# Minibinder designs against 2-amino-4-hydroxy-6-hydroxymethyldihydropteridine pyrophosphokinase

The target is 2-amino-4-hydroxy-6-hydroxymethyldihydropteridine pyrophosphokinase from Candidatus Cloacimonas sp.

Target sequence: MIYHLLLGSNMQDPPRQIETACTQIAALAGVSISRQSRMRLTKPYGKTDQDDFYNMVLELESDLEAQDLLECLMDIEQSMGRVRAEKWGPRTIDIDILLAENTVISRKELNIPHSDLHNRAFALSLLCELVPDAIHPIYNKTMRELLDSLPGGNT

Starting binder: ESEEMKRELEIVRELHRITTRDMRLGVFKIAEEEGLSDEEAYEIKSEFRQILQPIFKEEFARVKRKYQ

This is the structural model for those sequences.
């Protein structure tokens, strides 16, 4: 199955953190990285006093079920650590599942497509570098159409 | 051929799912008993994952090679 992930980092050399995460993802059982977007610098969503985020989208081919993949990704996030070891403190790396082809999953801990994807112009922009014509299975719109419908979401 | 490969991949996938679930449950049960923090429990789980992932990675690859 083809998955699209969003990787983000705003601390401890963010480009290096993203590259480290890619290496660990590629080492996962039944997973290979087929493509990646460029890295983009964006302003933090929801907070204005944090450092800017570097973001990148990955395309994976995976033999793992979505829940197992999520578990592995969470372990990677945890193994790369948190600053100050705070339970809700900033993470060195954030890894989110954006899409799994046409799959819809709605669970307490797992939503595919990502529940906020249609509101995130930066994520849609990065997805458009790889799969601009991929259809959001809930909204029945392409990634490009979703991006164009957002304020300031010009590609 | 493709159906036989799909069946074997499903077995490997199911073994990966069961092993990962039982490892998670076992680590958190021991962490509760020993009074470990969530961070300590995740670190132990990460160490076990680093041991197990290469084994499952090779098993997925072996099945795919068998049916090439």

All structures and binding outcomes here are computational predictions, not experimental measurements.

Design 1. With aspartate in place of Glu39, in the binder's second helix, the ranking is essentially unchanged. The side chain is shorter but keeps its negative charge, and the model cannot place either version reliably on the target. The starting binder remains the incumbent, the best design so far.

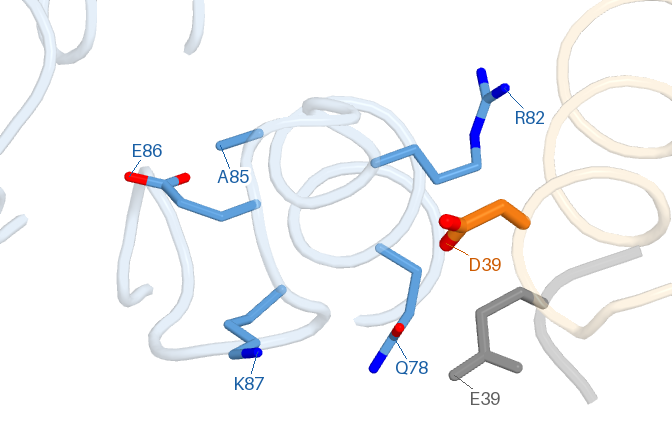
Aspartate in place of binder Glu39 near target Arg82, Glu86 and Lys87, with the old side chain gray, the new one orange and target residues blue. In every panel, a dashed line is a polar contact in that particular model; the description keeps to bonds found in a majority of the models.

Design 2. Proline in place of Lys57, in the binder's second helix, is predicted to be damaging. There is no dependable pose from which to read contacts, but proline lacks a backbone amide hydrogen and may disrupt the helix. Lysine stays.

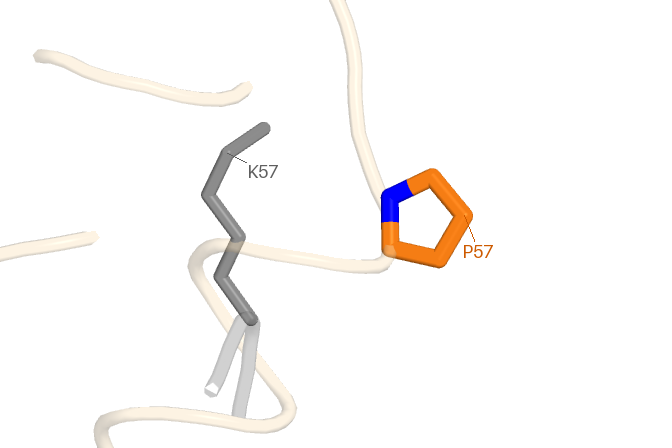
Proline in place of binder Lys57, with no target residue close enough to draw.

Design 3. Tryptophan in place of the binder's Lys57 also ranks worse than the incumbent and is dropped. The pose is still uncertain. Helix breaking would not readily explain this result, so the loss of lysine's charge or flexibility may matter in both substitutions.

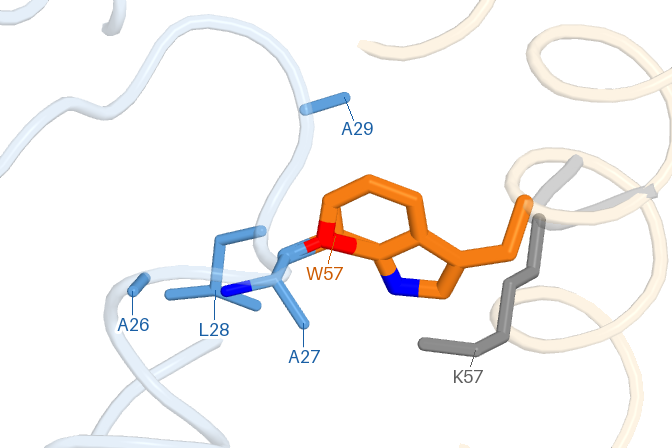
Tryptophan in place of binder Lys57, beside target Ala26 through Ala29.

Design 4. Methionine in place of Tyr42, in the binder's second helix, is predicted to be tolerated, without a gain. Since neither version docks convincingly, the tie says little about the value of the lost ring and hydroxyl. Tyrosine is retained.

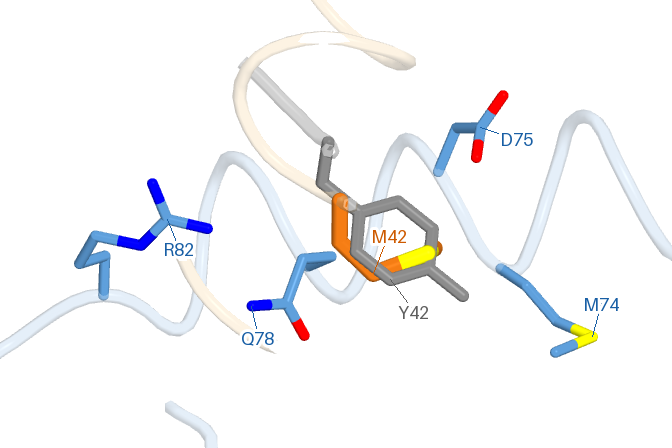
Methionine in place of binder Tyr42, near target Met74, Asp75 and Gln78.

Design 5. The binder takes phenylalanine in place of Leu9, leucine in place of Lys45 and proline in place of Ser46, and predicted affinity decreases. No reliable interface emerges. Proline within the second helix is a plausible cause, although the three changes cannot be separated. None is kept.

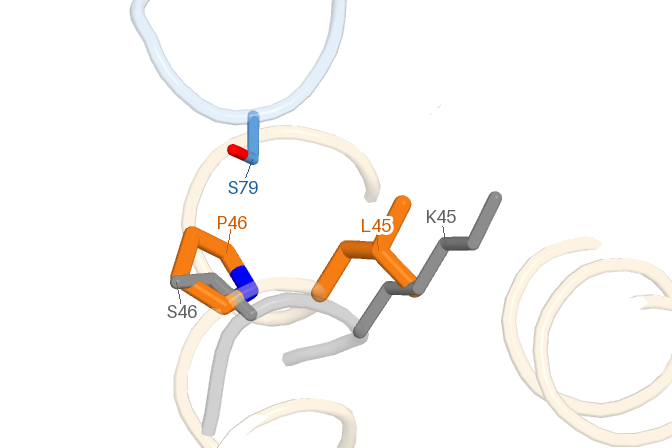
Leucine and proline in place of binder Lys45 and Ser46, near target Ser79.

Design 6. Arginine in place of the binder's Phe56 is expected to reduce affinity, and the incumbent stands. A charged side chain could disturb hydrophobic packing along the second helix, but the docking is too uncertain to supply an explanation.

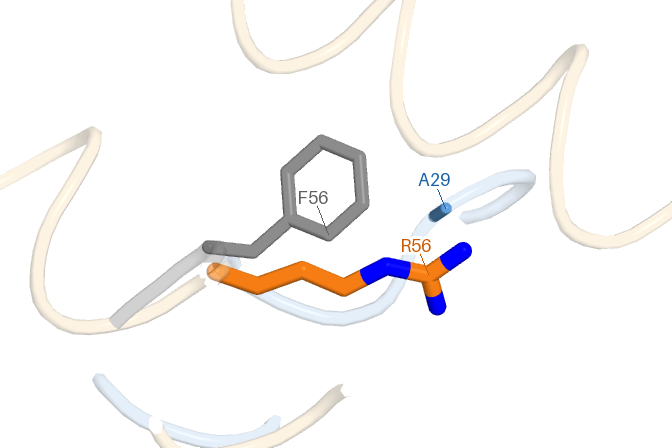
Arginine in place of binder Phe56, near target Ala29.

Design 7. With proline in place of Glu39, glutamate in place of Arg49 and isoleucine in place of Lys64, the binder is less likely to bind, by the model. Its second helix gains a proline and becomes less positive. Either could matter, and there is no settled pose to distinguish them. The changes are discarded.

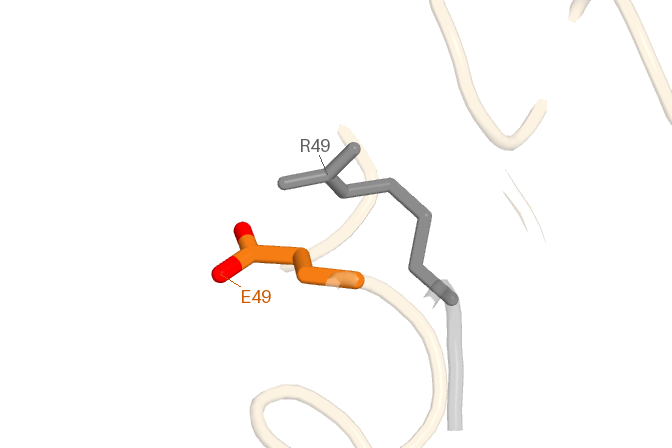
Glutamate in place of binder Arg49, with no target residue within drawing range.

Design 8. Isoleucine in place of the binder's Glu39 leaves predicted affinity about where it was. Removing the charge resolves the pose no better than shortening the side chain did, and the starting binder is still the incumbent.

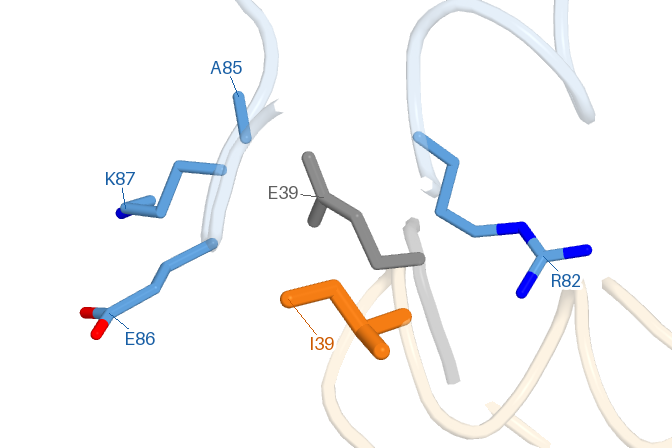
Isoleucine in place of binder Glu39, near target Arg82, Ala85, Glu86 and Lys87.

Design 9. The binder's second helix receives arginine in place of Lys45, tyrosine in place of Gln53 and glutamate in place of Arg65, and predicted affinity increases greatly. A well-defined pose now appears. Binder Arg45 lies against Glu71 on a target helix and forms a salt bridge with it, while binder Tyr53 rests on Leu28 in a target loop. Binder Glu65 makes no lasting contact. Arginine's broad charged group suits a carboxylate and tyrosine's ring suits a leucine, so these two may anchor the helix, though no change is tested alone. This design becomes the incumbent.

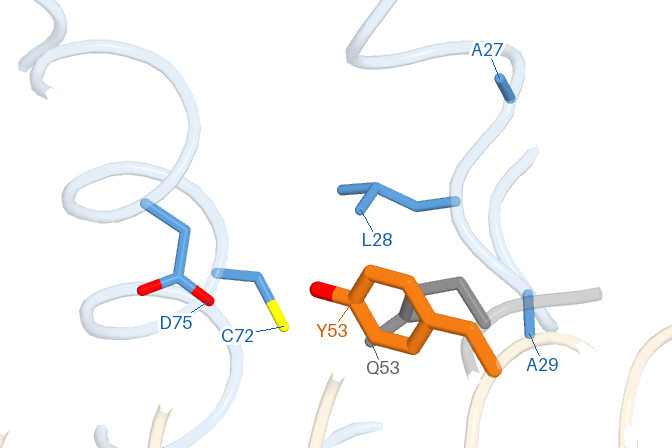
Tyrosine in place of binder Gln53, with target Ala27, Leu28, Ala29, Cys72 and Asp75.

Design 10. Methionine in place of Glu1, at the binder's N-terminus, ranks far worse. Glu1 has no persistent contact with the target, yet the model loses its confidence in the pose. The contacts do not explain this, and it suggests that the prediction is sensitive to small changes. Glutamate stays.

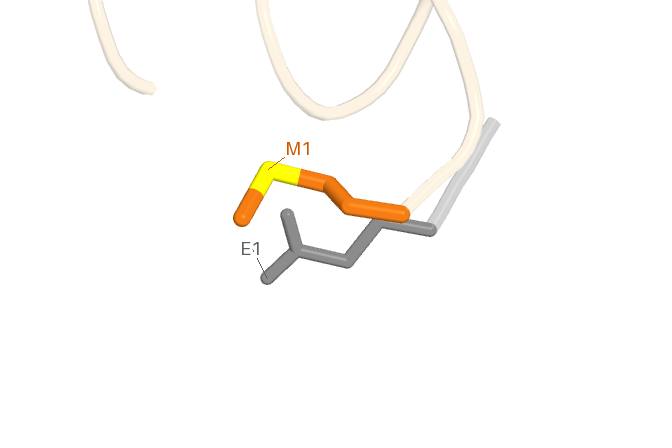
Methionine in place of binder Glu1, with no target residue near enough to show.

Design 11. Phenylalanine in place of Arg24, threonine in place of Arg45 and alanine in place of Phe56 are together predicted to be severely damaging. In the incumbent, binder Arg24 forms salt bridges from the first helix to target Glu65 and Asp68 and also lies against Gln67. Binder Arg45 pairs with target Glu71, whereas Phe56 only grazes target Ala29. The pose becomes unreliable, plausibly because both helices lose a positive charge facing an acidic surface. The incumbent is kept.

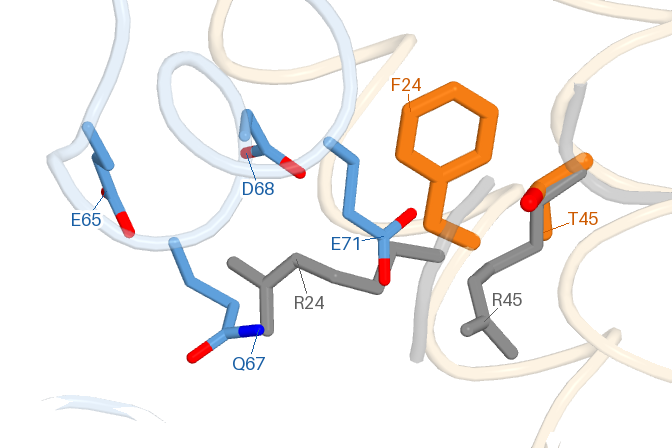
Phenylalanine and threonine in place of binder Arg24 and Arg45, with target Glu65, Gln67, Asp68 and Glu71.

Design 12. Aspartate in place of Phe28, in the binder's first helix, is expected to enhance affinity. Neither residue stays in touch with the target, so direct contacts do not account for the gain. An effect on the binder's own fold or surface is possible. Asp28 is carried forward in the new incumbent.

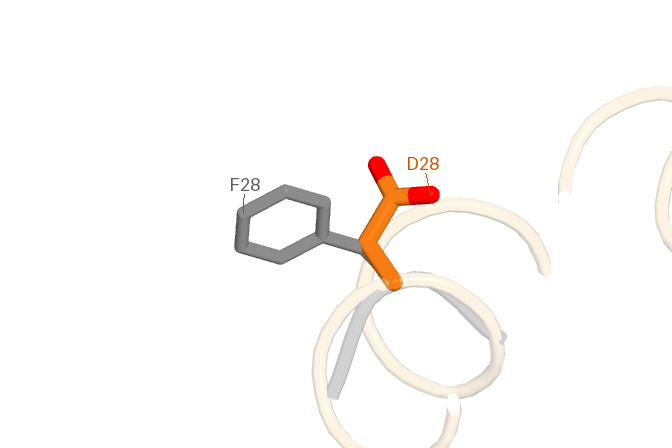
Aspartate in place of binder Phe28, with no target residue close enough to draw.

Design 13. With tyrosine in place of Arg21, lysine in place of Arg24 and phenylalanine in place of Tyr53, the design is much less likely to bind, by the model. In the incumbent, binder Arg21 joins Arg24 in pairing with target Glu65. Binder Tyr53 covers target Ala27, Leu28 and Ala29 and hydrogen bonds to the Ala27 backbone. The changes remove a charge, shorten another charged side chain and delete the hydroxyl at position 53. Any of these might underlie the loss of a clear pose, and all are dropped.

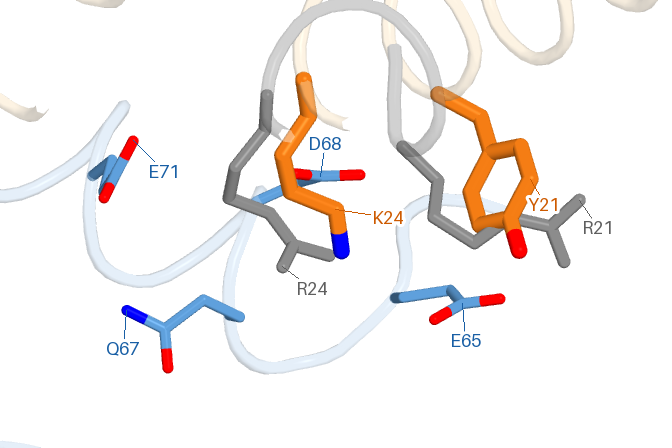
Tyrosine and lysine in place of binder Arg21 and Arg24, with target Glu65, Gln67, Asp68 and Glu71.

Design 14. The binder carries tyrosine in place of Arg17, glutamine in place of Arg21 and threonine in place of Tyr42, and predicted affinity decreases sharply. Both arginines form salt bridges with target Glu65 in the incumbent, which neutral replacements cannot do. Binder Tyr42 lies against target Met74 and Gln78 and hydrogen bonds to Asp75, including its backbone; threonine is probably too short to do the same. The docking becomes uncertain, and the incumbent holds.

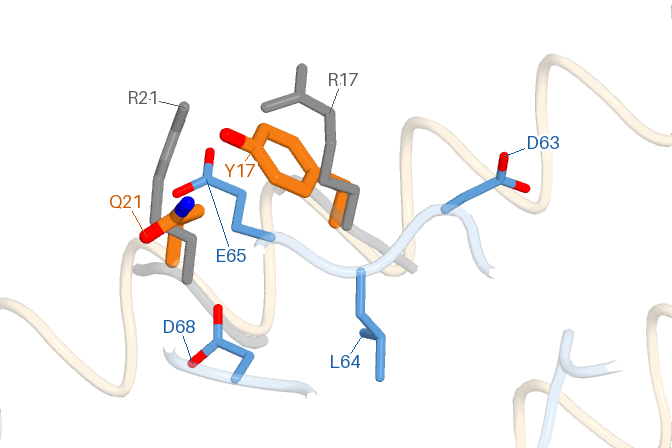
Tyrosine and glutamine in place of binder Arg17 and Arg21, with target Asp63, Leu64, Glu65 and Asp68.

Design 15. Glutamate in place of Arg17, tyrosine in place of Arg45 and glutamine in place of Phe56 give a design that ranks far worse. Binder Arg17 sits against target Asp63 and Glu65 in the incumbent, so an acid there would probably be repelled. Tyrosine also cannot replace the salt bridge from binder Arg45 to target Glu71, and losing Phe56 may contribute. No trustworthy pose remains, and the changes are set aside.

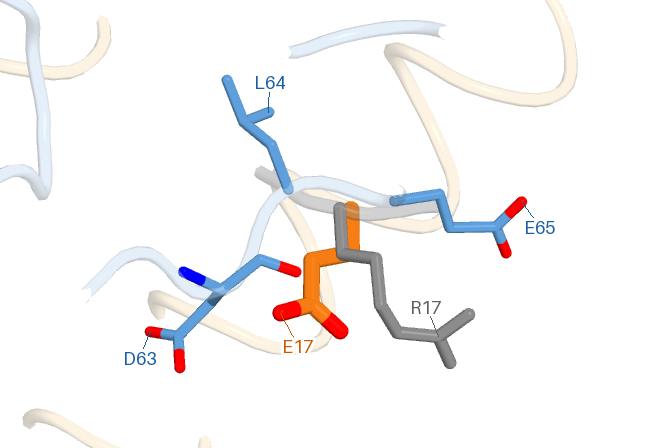
Glutamate in place of binder Arg17, with target Asp63, Leu64 and Glu65.

Design 16. Tyrosine in place of Arg13, lysine in place of Arg24 and leucine in place of Phe60 are expected to reduce affinity greatly. In the incumbent, binder Arg13 rests on target Asp63, and binder Phe60 on target Ala29 and Gly30, whose small size lets a flat ring approach closely. The pose is again lost. As in design 13, lysine may bridge target Glu65 and Asp68 less well than arginine, but both designs carry other changes. None is adopted.

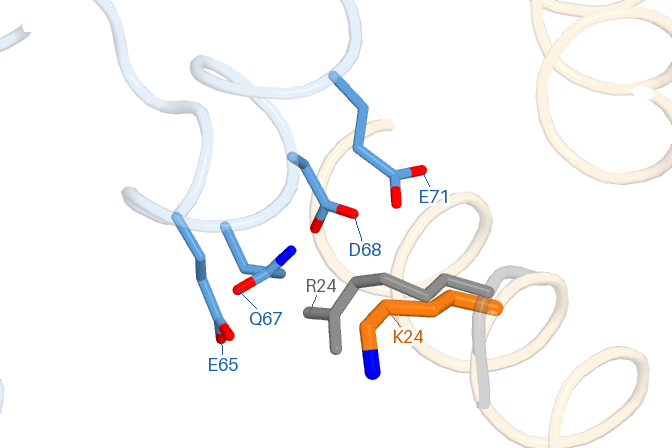
Lysine in place of binder Arg24, with target Glu65, Gln67, Asp68 and Glu71.

Design 17. Glutamate in place of Lys6, leucine in place of His16 and tyrosine in place of Thr20, all in the binder's first helix, are predicted to be tolerated, with about the same ranking. Position 6 stays clear of the target. Binder Leu16 touches target Ala29 and Leu64 as histidine did, while Tyr20 keeps threonine's contacts with target Leu64 and Asp68 and also reaches Cys72. A backbone hydrogen bond appears between binder Arg21 and target Asp68. The added contacts bring no net predicted gain, so the incumbent stays.

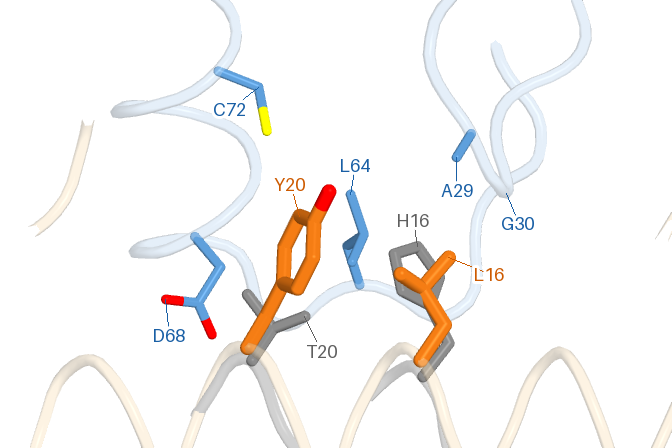
Leucine and tyrosine in place of binder His16 and Thr20, with target Ala29, Gly30, Leu64, Asp68 and Cys72.

The best design overall is design 12, which carries Asp28, Arg45, Tyr53 and Glu65. It ranks far better than the starting binder, and the model is confident of its interface.

Final binder: ESEEMKRELEIVRELHRITTRDMRLGVDKIAEEEGLSDEEAYEIRSEFRQILYPIFKEEFARVKEKYQ

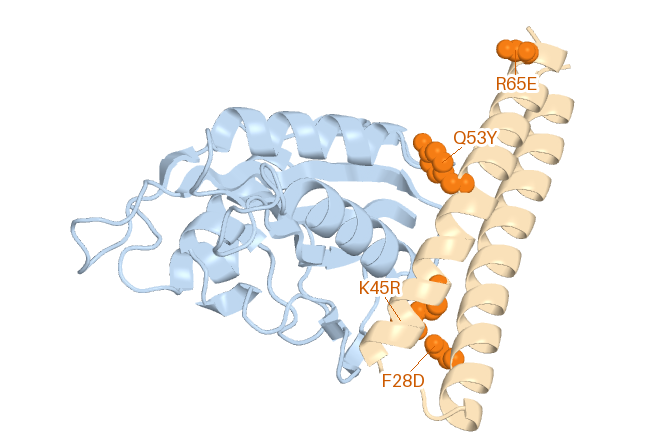
The final complex, with the target pale blue, the binder pale orange and side chains that differ from the start as orange spheres.

The predictions favor a binder that presents positive charge from both helices to the target's acidic surface. On the binder's first helix, Arg13, Arg17, Arg21 and Arg24 face target Asp63, Glu65 and Asp68. On the second, Arg45 and Arg49 pair with target Glu71, and Arg49 also with Asp75. Binder Tyr42 and Ser46 add hydrogen bonds to that same Asp75.

The target's Ala27 to Gly30 stretch appears to suit aromatic side chains, supplied by binder Tyr53 and Phe60, with Tyr53 and Lys57 hydrogen bonding to the Ala27 backbone. Binder positions 16 and 20, against target Leu64, have more latitude and accept leucine and tyrosine together. Away from the interface, the model prefers aspartate to phenylalanine at binder position 28 and glutamate to methionine at position 1, for reasons the contacts do not reveal.

The predictions argue against neutralizing or reversing the interface arginines, assuming that lysine can stand in for them, shrinking the contacting aromatics, or adding proline to the second helix. Most of this evidence comes from combined changes, so it supports the overall pattern more firmly than the need for any single residue.